# Varying a minibinder against a Sphingomonas protein

The target is the Rap1a immunity protein domain-containing protein from Sphingomonas.

Target sequence: MKTILMAVALTVTLASPANAAMDVNTFLTKVAALKAKGMRALFSSDIGLLKREAGAAVTQIDAEKKARAKAGQPPLYCSPEGKKMSSDEMIAGLQEIPAAQRGMSLKDGFLRVIARRNPCP

Starting binder: MTPRELVEANAEALGFIFSREELREIIREIEASDRSPEEKRRMLRALRRALKERERAFRELLAA

Structure prediction before any mutation:
């Protein structure tokens, strides 16, 4: 009688494959695809995704800004009081990033645009 | 999420992505469409709100 020893190592790793930050190239590609849809974009699943990814990027930059201030480190950018930026101004800024560099995270892309337009003295 | 809630959520998010001129173009497209009057009213209300709120993007990052 042969006894077959079956070692079933069930390692449940809760990996979230969507944890990777969206890069600038993917964001801009999806933005362009949505804009091509016109009013049909209202029914696209990508709108919510892009809003969430942009929101996550903003949250990450804000957290870094606050952490640097708490640590006494130089700020990443210096905006004048009352300065505003619309999302279409941000998207235009992202489009100015050379295509070869658009593999950076959306967070890094947003920061690049903000810092370029709001330099510290 | 109901279809009504989806349209409202997506319309608000369009204000985040689309320019003012592009949003106006979408509004004109909706007005010219053959969708029901109730659906048009819902979509247009959401898009007009989005036009008003556009300049609030990135406000947290640029404050202080």
């Amino acid at each position: 009688m042969k006894t077959i020893l079956m070692a079933v190592a069930l390692t449940v790793t809760l990996a979230s494959p969507a944890n990777a930050a969206m890069d600038v190239n993917t964001f801009l590609t999806k933005v362009a695809a949505l804009k091509a849809k016109g009013m049909r974009a209202l029914f696209s699943s990508d709108i919510g995704l892009l809003k969430r990814e942009a929101g996550a990027a903003v949250t990450q930059i804000d957290a870094e800004k606050k952490a640097r201030a708490k640590a006494g480190q130089p700020p990443l950018y210096c905006s004048p009081e009352g300065k505003k930026m619309s999302s279409d101004e941000m998207i235009a800024g992202l489009q100015e990033i050379p295509a070869a560099q658009r593999g950076m995270s959306l967070k890094d892309g947003f920061l690049r645009v903000i810092a370029r337009r709001n330099p510290c003295p | 999420m109901t279809p009504r809630e989806l349209v409202e959520a997506n319309a608000e998010a369009l204000g985040f992505i689309f320019s003012r001129e592009e949003l106006r173009e979408i509004i004109r497209e909706i007005e010219a469409s053959d969708r029901s009057p109730e659906e048009k009213r819902r979509m247009l209300r959401a898009l007009r709100r989005a036009l008003k709120e556009r300049e609030r993007a990135f406000r947290e990052l640029l404050a202080a």

Every structure and outcome here comes from computational prediction rather than measurement.

## Variant 1

What do the binder mutations R35M and A63E do to the starting template?

Result: Predicted binding is essentially unchanged, and the template stays. Binder loop residue M35 keeps arginine's contact with target M39 but loses F43, while binder E63 gains a backbone hydrogen bond to target K65.

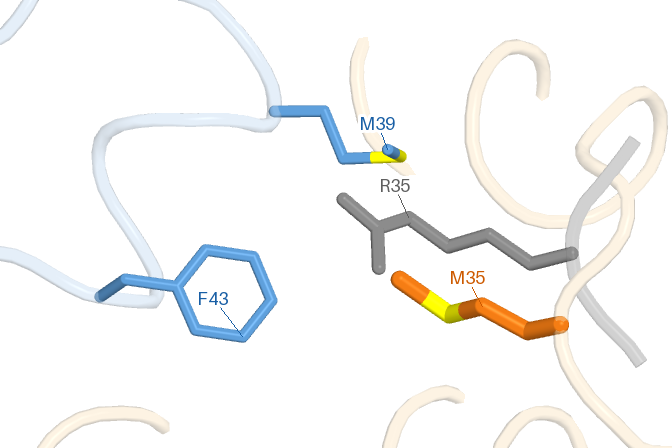
R35M beside target M39 and F43, with the old side chain gray, the new one orange and target residues blue. Each close-up shows one of several predicted models, with close polar atoms joined by dashes; some don't hold up in repeat predictions, and the text doesn't count them.

## Variant 2

How does the binder fare with E39Y, A57S, E60K and L61V?

Result: It ranks about the same and is not kept. In binder helix 4, the smaller V61 loses target I114 but still meets V58, I61 and D62. Binder K60 also reaches the acidic target D62, perhaps compensating.

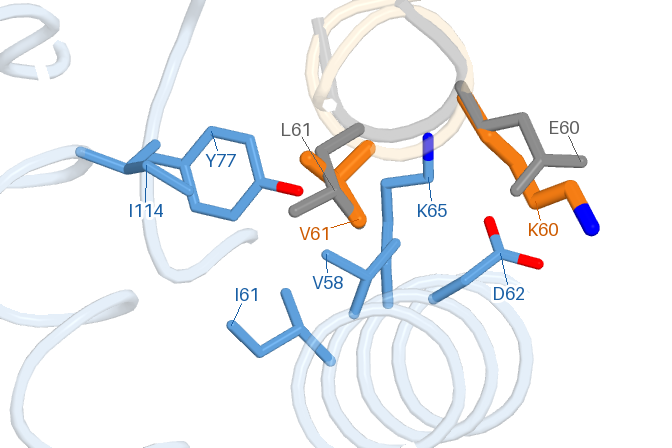
L61V and E60K near target V58, I61, D62 and I114.

## Variant 3

What follows from F18L, E22R, E29N and E60L?

Result: The modelled interaction gets weaker. Binder L18 loses the ring's contact with target L34, and reversing the charge at binder position 22 removes a salt bridge to target K35. Binder N29 lets go of target M39. Any of these losses could contribute.

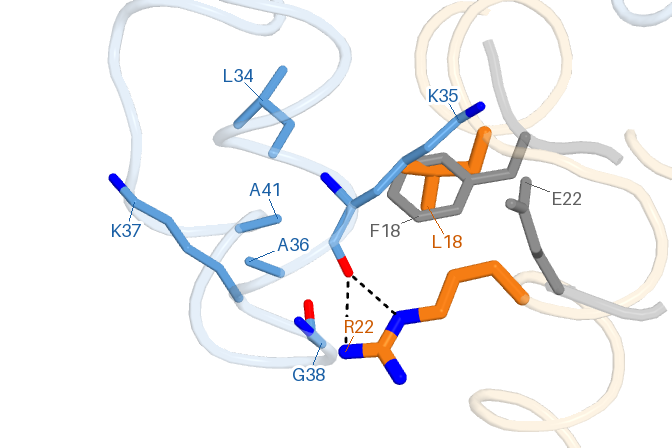
F18L and E22R beside target L34 and K35.

## Variant 4

How do A13K, L14P, R35G and E60D affect the ranking?

Result: The variant ranks worse. Binder P14 gives up leucine's packing against target L42 and I47, and proline may also distort helix 1. Binder G35 loses target M39 and F43, further uncovering this hydrophobic patch.

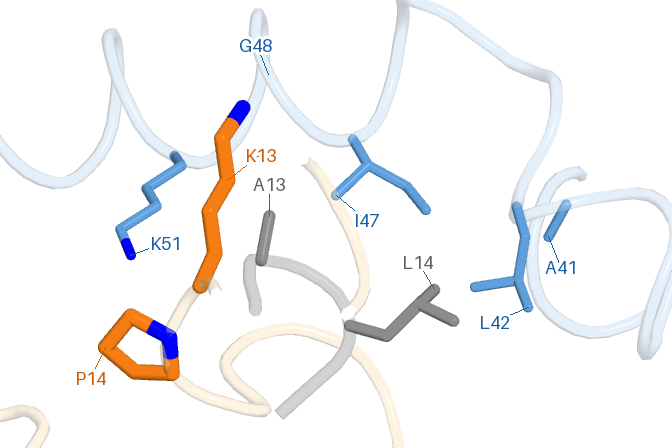
A13K and L14P near target L42, I47 and K51.

## Variant 5

What happens with E22D, R54H and F58L?

Result: Predicted binding is reduced. Binder F58 spans target V58, M85, S86, S87, M90 and F110, whereas leucine reaches only M85 and S86. Binder H54 loses the salt bridge to target D88. Binder D22 preserves its bridge to target K35, making the other mutations likelier causes.

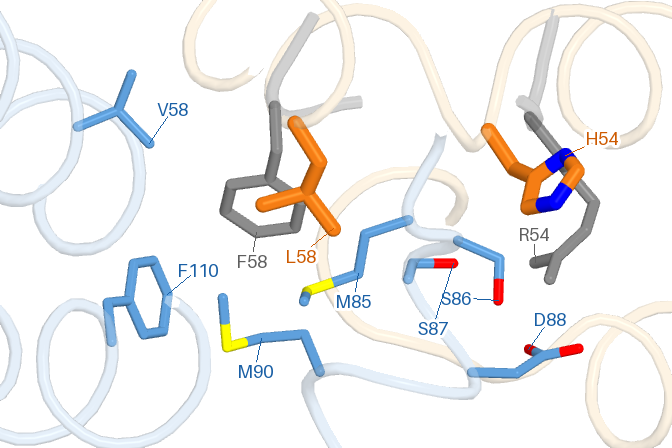
F58L and R54H among target M85, D88, M90 and F110.

## Variant 6

Where do F16A, I26V and L61M leave the design?

Result: It ranks about level with the template, which stays. Binder A16 loses target A54, M61 retains only target V58, and V26 still covers target G38 and M39. The original side chains here appear replaceable.

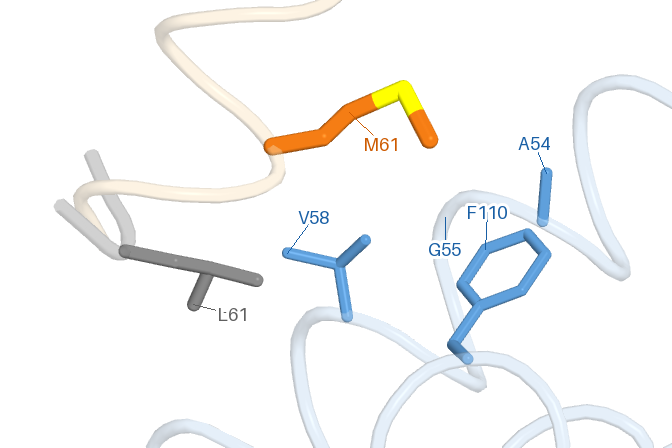
L61M near target V58 and F110, with the old binder laid onto the new pose.

## Variant 7

What is the effect of E39S and A63L?

Result: The modelled interaction is about as strong as before, and neither mutation is kept. Binder L63 gains packing against target K83 and K84, but binder F58 slips off target V58, M90 and F110, possibly cancelling the gain.

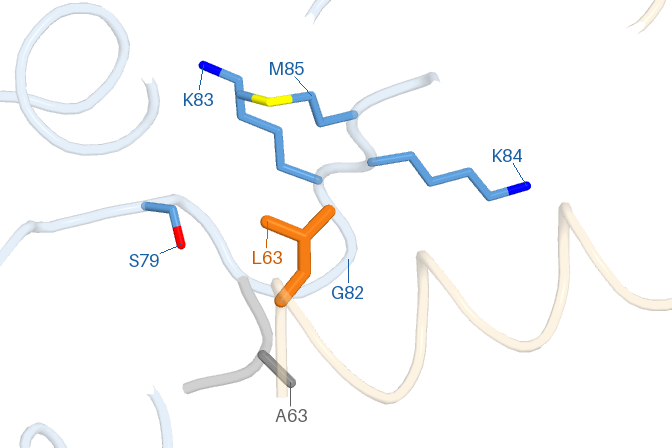
A63L beside target K83 and K84.

## Variant 8

How do N10A, L14M and L62M compare with the template?

Result: The modelled interface improves, and this becomes the template. In binder helix 1, flexible M14 adds target A41 to leucine's L42 and I47. Binder A10 stays against target L42 but gives up asparagine's hydrogen bonds, while binder M62 loses target S79. A better nonpolar fit along helix 1 is plausible, though no mutation is tested alone.

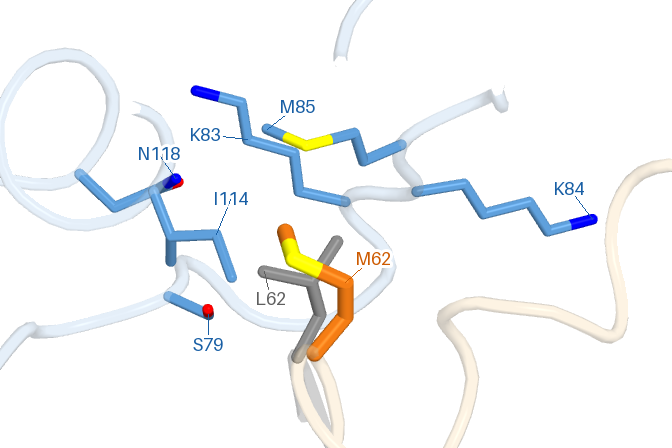
L62M near target S79, K83, K84 and M85.

## Variant 9

What do R54F and M62L do to this template?

Result: They are predicted to weaken binding greatly. Binder F54 touches target S86 but cannot reproduce arginine's hydrogen bond to target S87 or salt bridge to D88. Since binder L62 simply regains its earlier contacts, losing those polar links is the likelier cause.

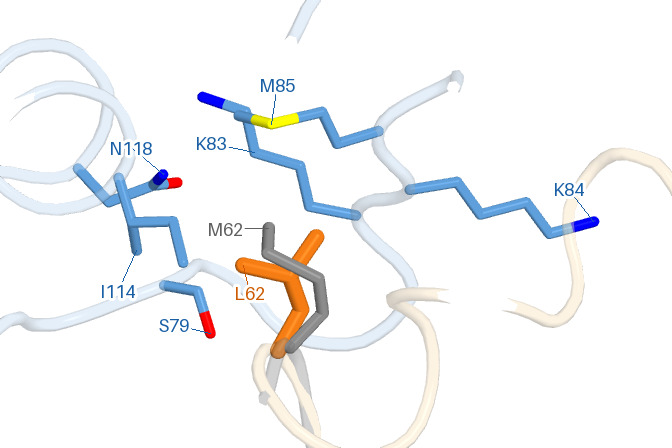
M62L beside target S79, K83, K84 and M85.

## Variant 10

How does the design respond to F16V, I26V, R54K and A64M?

Result: It ranks better, and all four mutations enter the template. Binder K54 preserves the links to target S87 and D88, suggesting that either positive side chain serves. Binder V16 keeps its backbone hydrogen bond to target S87, V26 keeps isoleucine's contacts, and M64 newly meets target Y77. The credit cannot be assigned to any one of them.

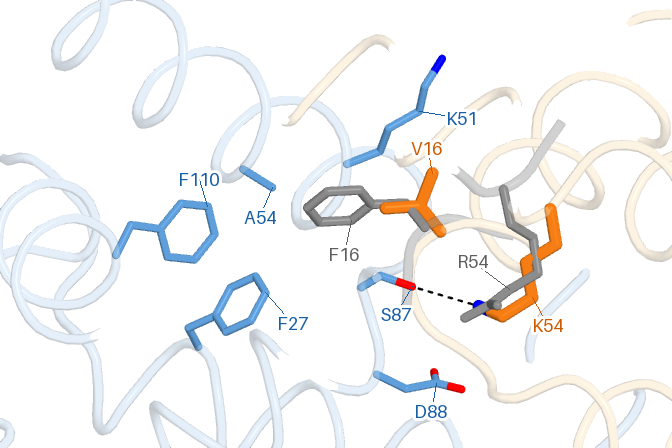
F16V and R54K near target A54, S87 and D88.

## Variant 11

What comes of V7M, F18V and I30T?

Result: Predicted binding is sharply reduced, and the binder cannot be placed reliably. In the template, binder F18 lies against target L34, K35 and A41, and binder I30 against target M39. A small valine and a polar threonine probably cover these surfaces poorly.

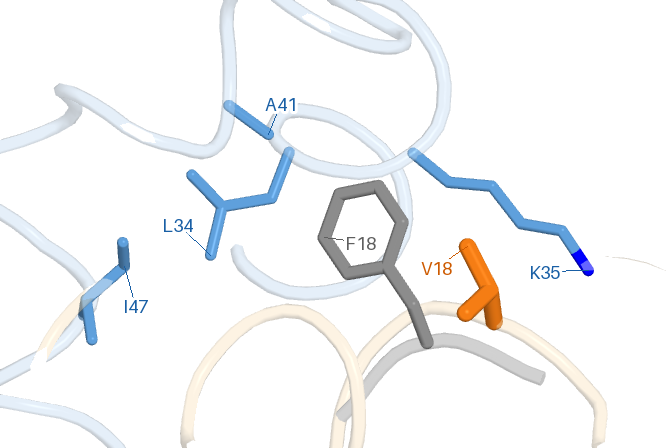
F18V with target L34, K35 and A41.

## Variant 12

How do E29N, R35F, M43R and E55R fare?

Result: The variant ranks far worse, with no dependable model of the complex. Binder M43 in helix 3 normally rests on target L42 and F43, so arginine would put a charge against hydrophobic side chains. Shortening binder E29 may also cost its hydrogen bond to the backbone of target M39.

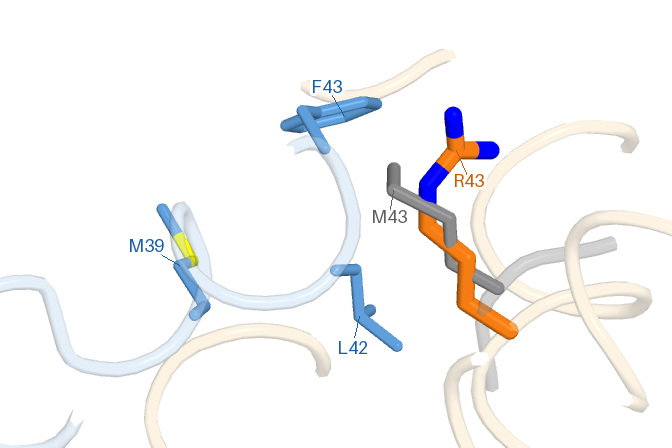
M43R with target M39, L42 and F43.

## Variant 13

What happens with A10F, F18I and L61Y?

Result: The modelled interaction gets much weaker, and its geometry is too uncertain to read. Binder F10 may crowd target L42, where alanine fits, and binder Y61 adds bulk near target V58. Replacing binder F18 again accompanies a decline, suggesting that its ring matters.

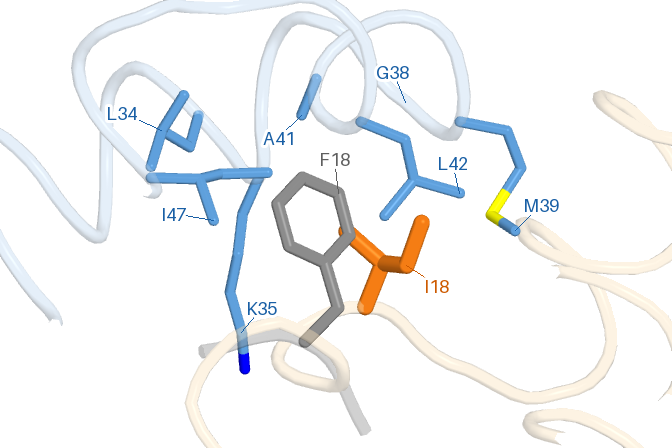
F18I with target L34, K35 and A41.

## Variant 14

What do P3R, V16F, R35A and L61F change?

Result: Predicted binding hardly moves, so the template stays. Binder F16 gains packing on target A54 and S87, A35 loses target M39 and F43, and F61 trades target V58 for E89. These positions may be tolerant, or their effects may cancel.

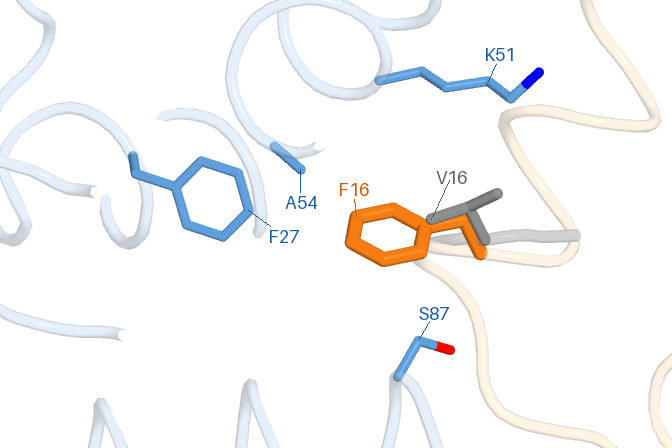
V16F beside target A54 and S87.

## Variant 15

How does the interface respond to E29D and S33V?

Result: The modelled interface deteriorates. Binder D29 keeps glutamate's charge but loses the hydrogen bond to the backbone of target M39, probably because it is shorter. Binder V33 still touches that methionine, while nearby binder R35 loses target M39 and F43.

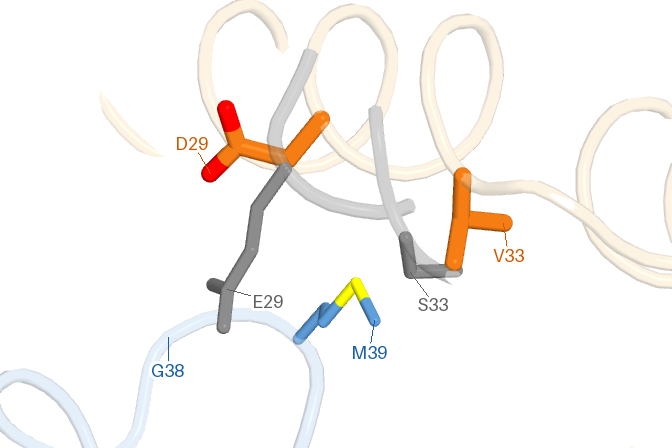
E29D and S33V beside target G38 and M39.

## Variant 16

Where do A13V and I17L leave the design?

Result: Predicted binding is improved, and both mutations join the template. In binder helix 1, V13 offers more nonpolar surface to the same target residues, I47 and K51. Binder L17 keeps target V31 and L50, loses I47 and adds a backbone hydrogen bond to target K35. The helix may sit more snugly, although contacts elsewhere are both gained and lost.

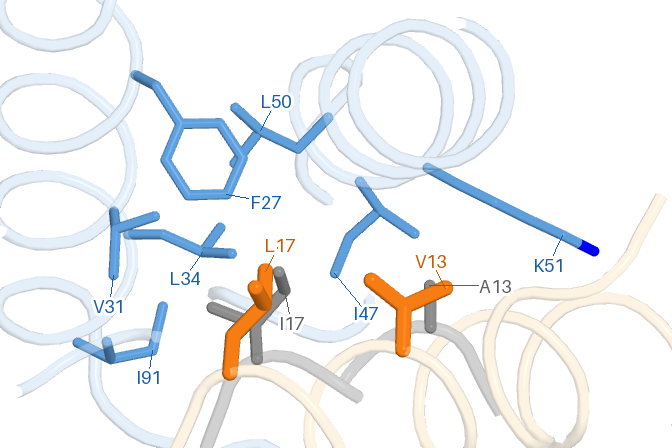
I17L and A13V among target V31, I47, L50 and K51.

## Variant 17

What follows from E29R, L47Y, F58L and E60K?

Result: The modelled interface deteriorates badly, and the binder shifts. Binder Y47 makes new hydrogen bonds to the target backbone at G38, M39 and L42, yet binder R29 nearly leaves target M39. Binder L58 loses target M90 and F110, and binder K60 loses the salt bridge to target K84. These losses, or displacement by the bulky tyrosine, may outweigh the new bonds.

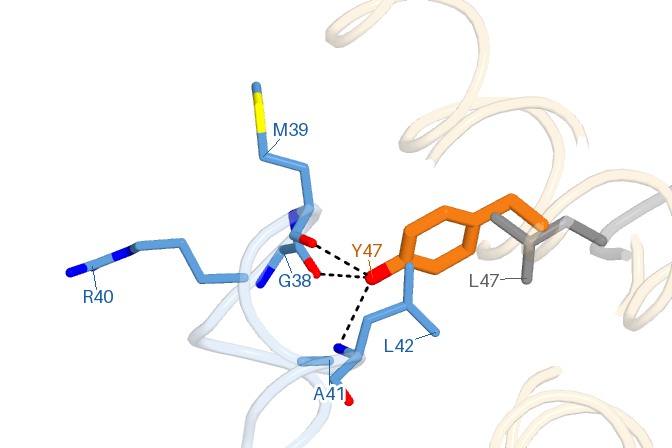
L47Y beside target G38, M39 and L42.

## Variant 18

How does the binder rank with V16Y, F18Q, K54N and R56T?

Result: It ranks far worse, and no trustworthy arrangement emerges. Binder Q18 replaces the ring on target L34 and K35 with a polar group, and neutral binder N54 cannot form a salt bridge with target D88. Both are plausible causes.

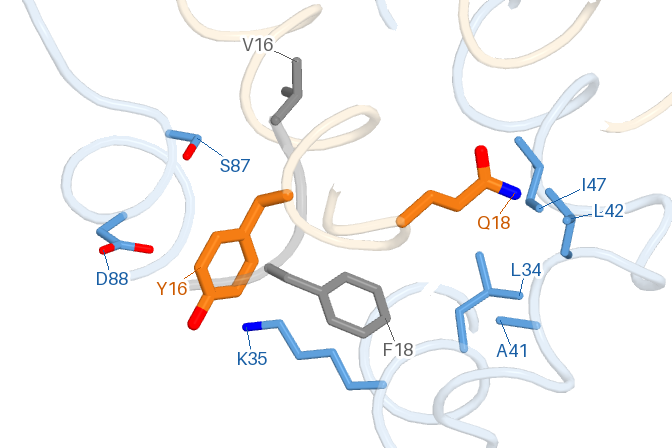
V16Y and F18Q with target L34, K35, S87 and D88.

## What the predictions favor

The best design is variant 16, which ranks far better than the start and has a confidently predicted interface. It carries N10A, A13V, L14M, F16V, I17L, I26V, R54K, L62M and A64M.

Final binder: MTPRELVEAAAEVMGVLFSREELREVIREIEASDRSPEEKRRMLRALRRALKEKERAFRELMAM

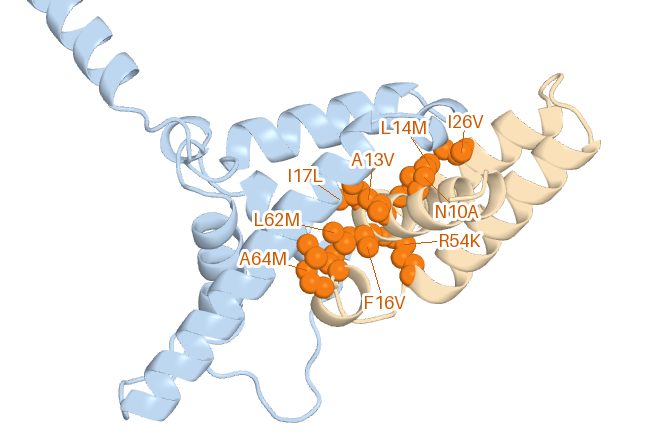
The final complex, with the target pale blue, the binder pale orange and side chains that differ from the start as orange spheres.

Because mutations come in groups, preferences at single positions are inferences. The predictions favor a nonpolar face on binder helix 1, with A10, V13, M14 and L17 covering target V31, A41, L42, I47 and L50. They favor phenylalanine at binder position 18, against target L34 and K35, and at binder position 58, near target S87, M90 and F110. Hydrophobic binder V26, I30 and M43 surround target M39.

The favored polar anchors are glutamate at binder position 29, long enough to reach the backbone of target M39, and lysine or arginine at binder position 54, paired with target D88. Binder positions 16, 35 and 61 appear more forgiving.

The predictions argue against replacing either phenylalanine with a smaller residue, shortening binder E29 or removing the positive charge at binder position 54. With less evidence, they also disfavor proline in helix 1, a charge at binder position 43, and bulky rings at binder positions 10 and 47.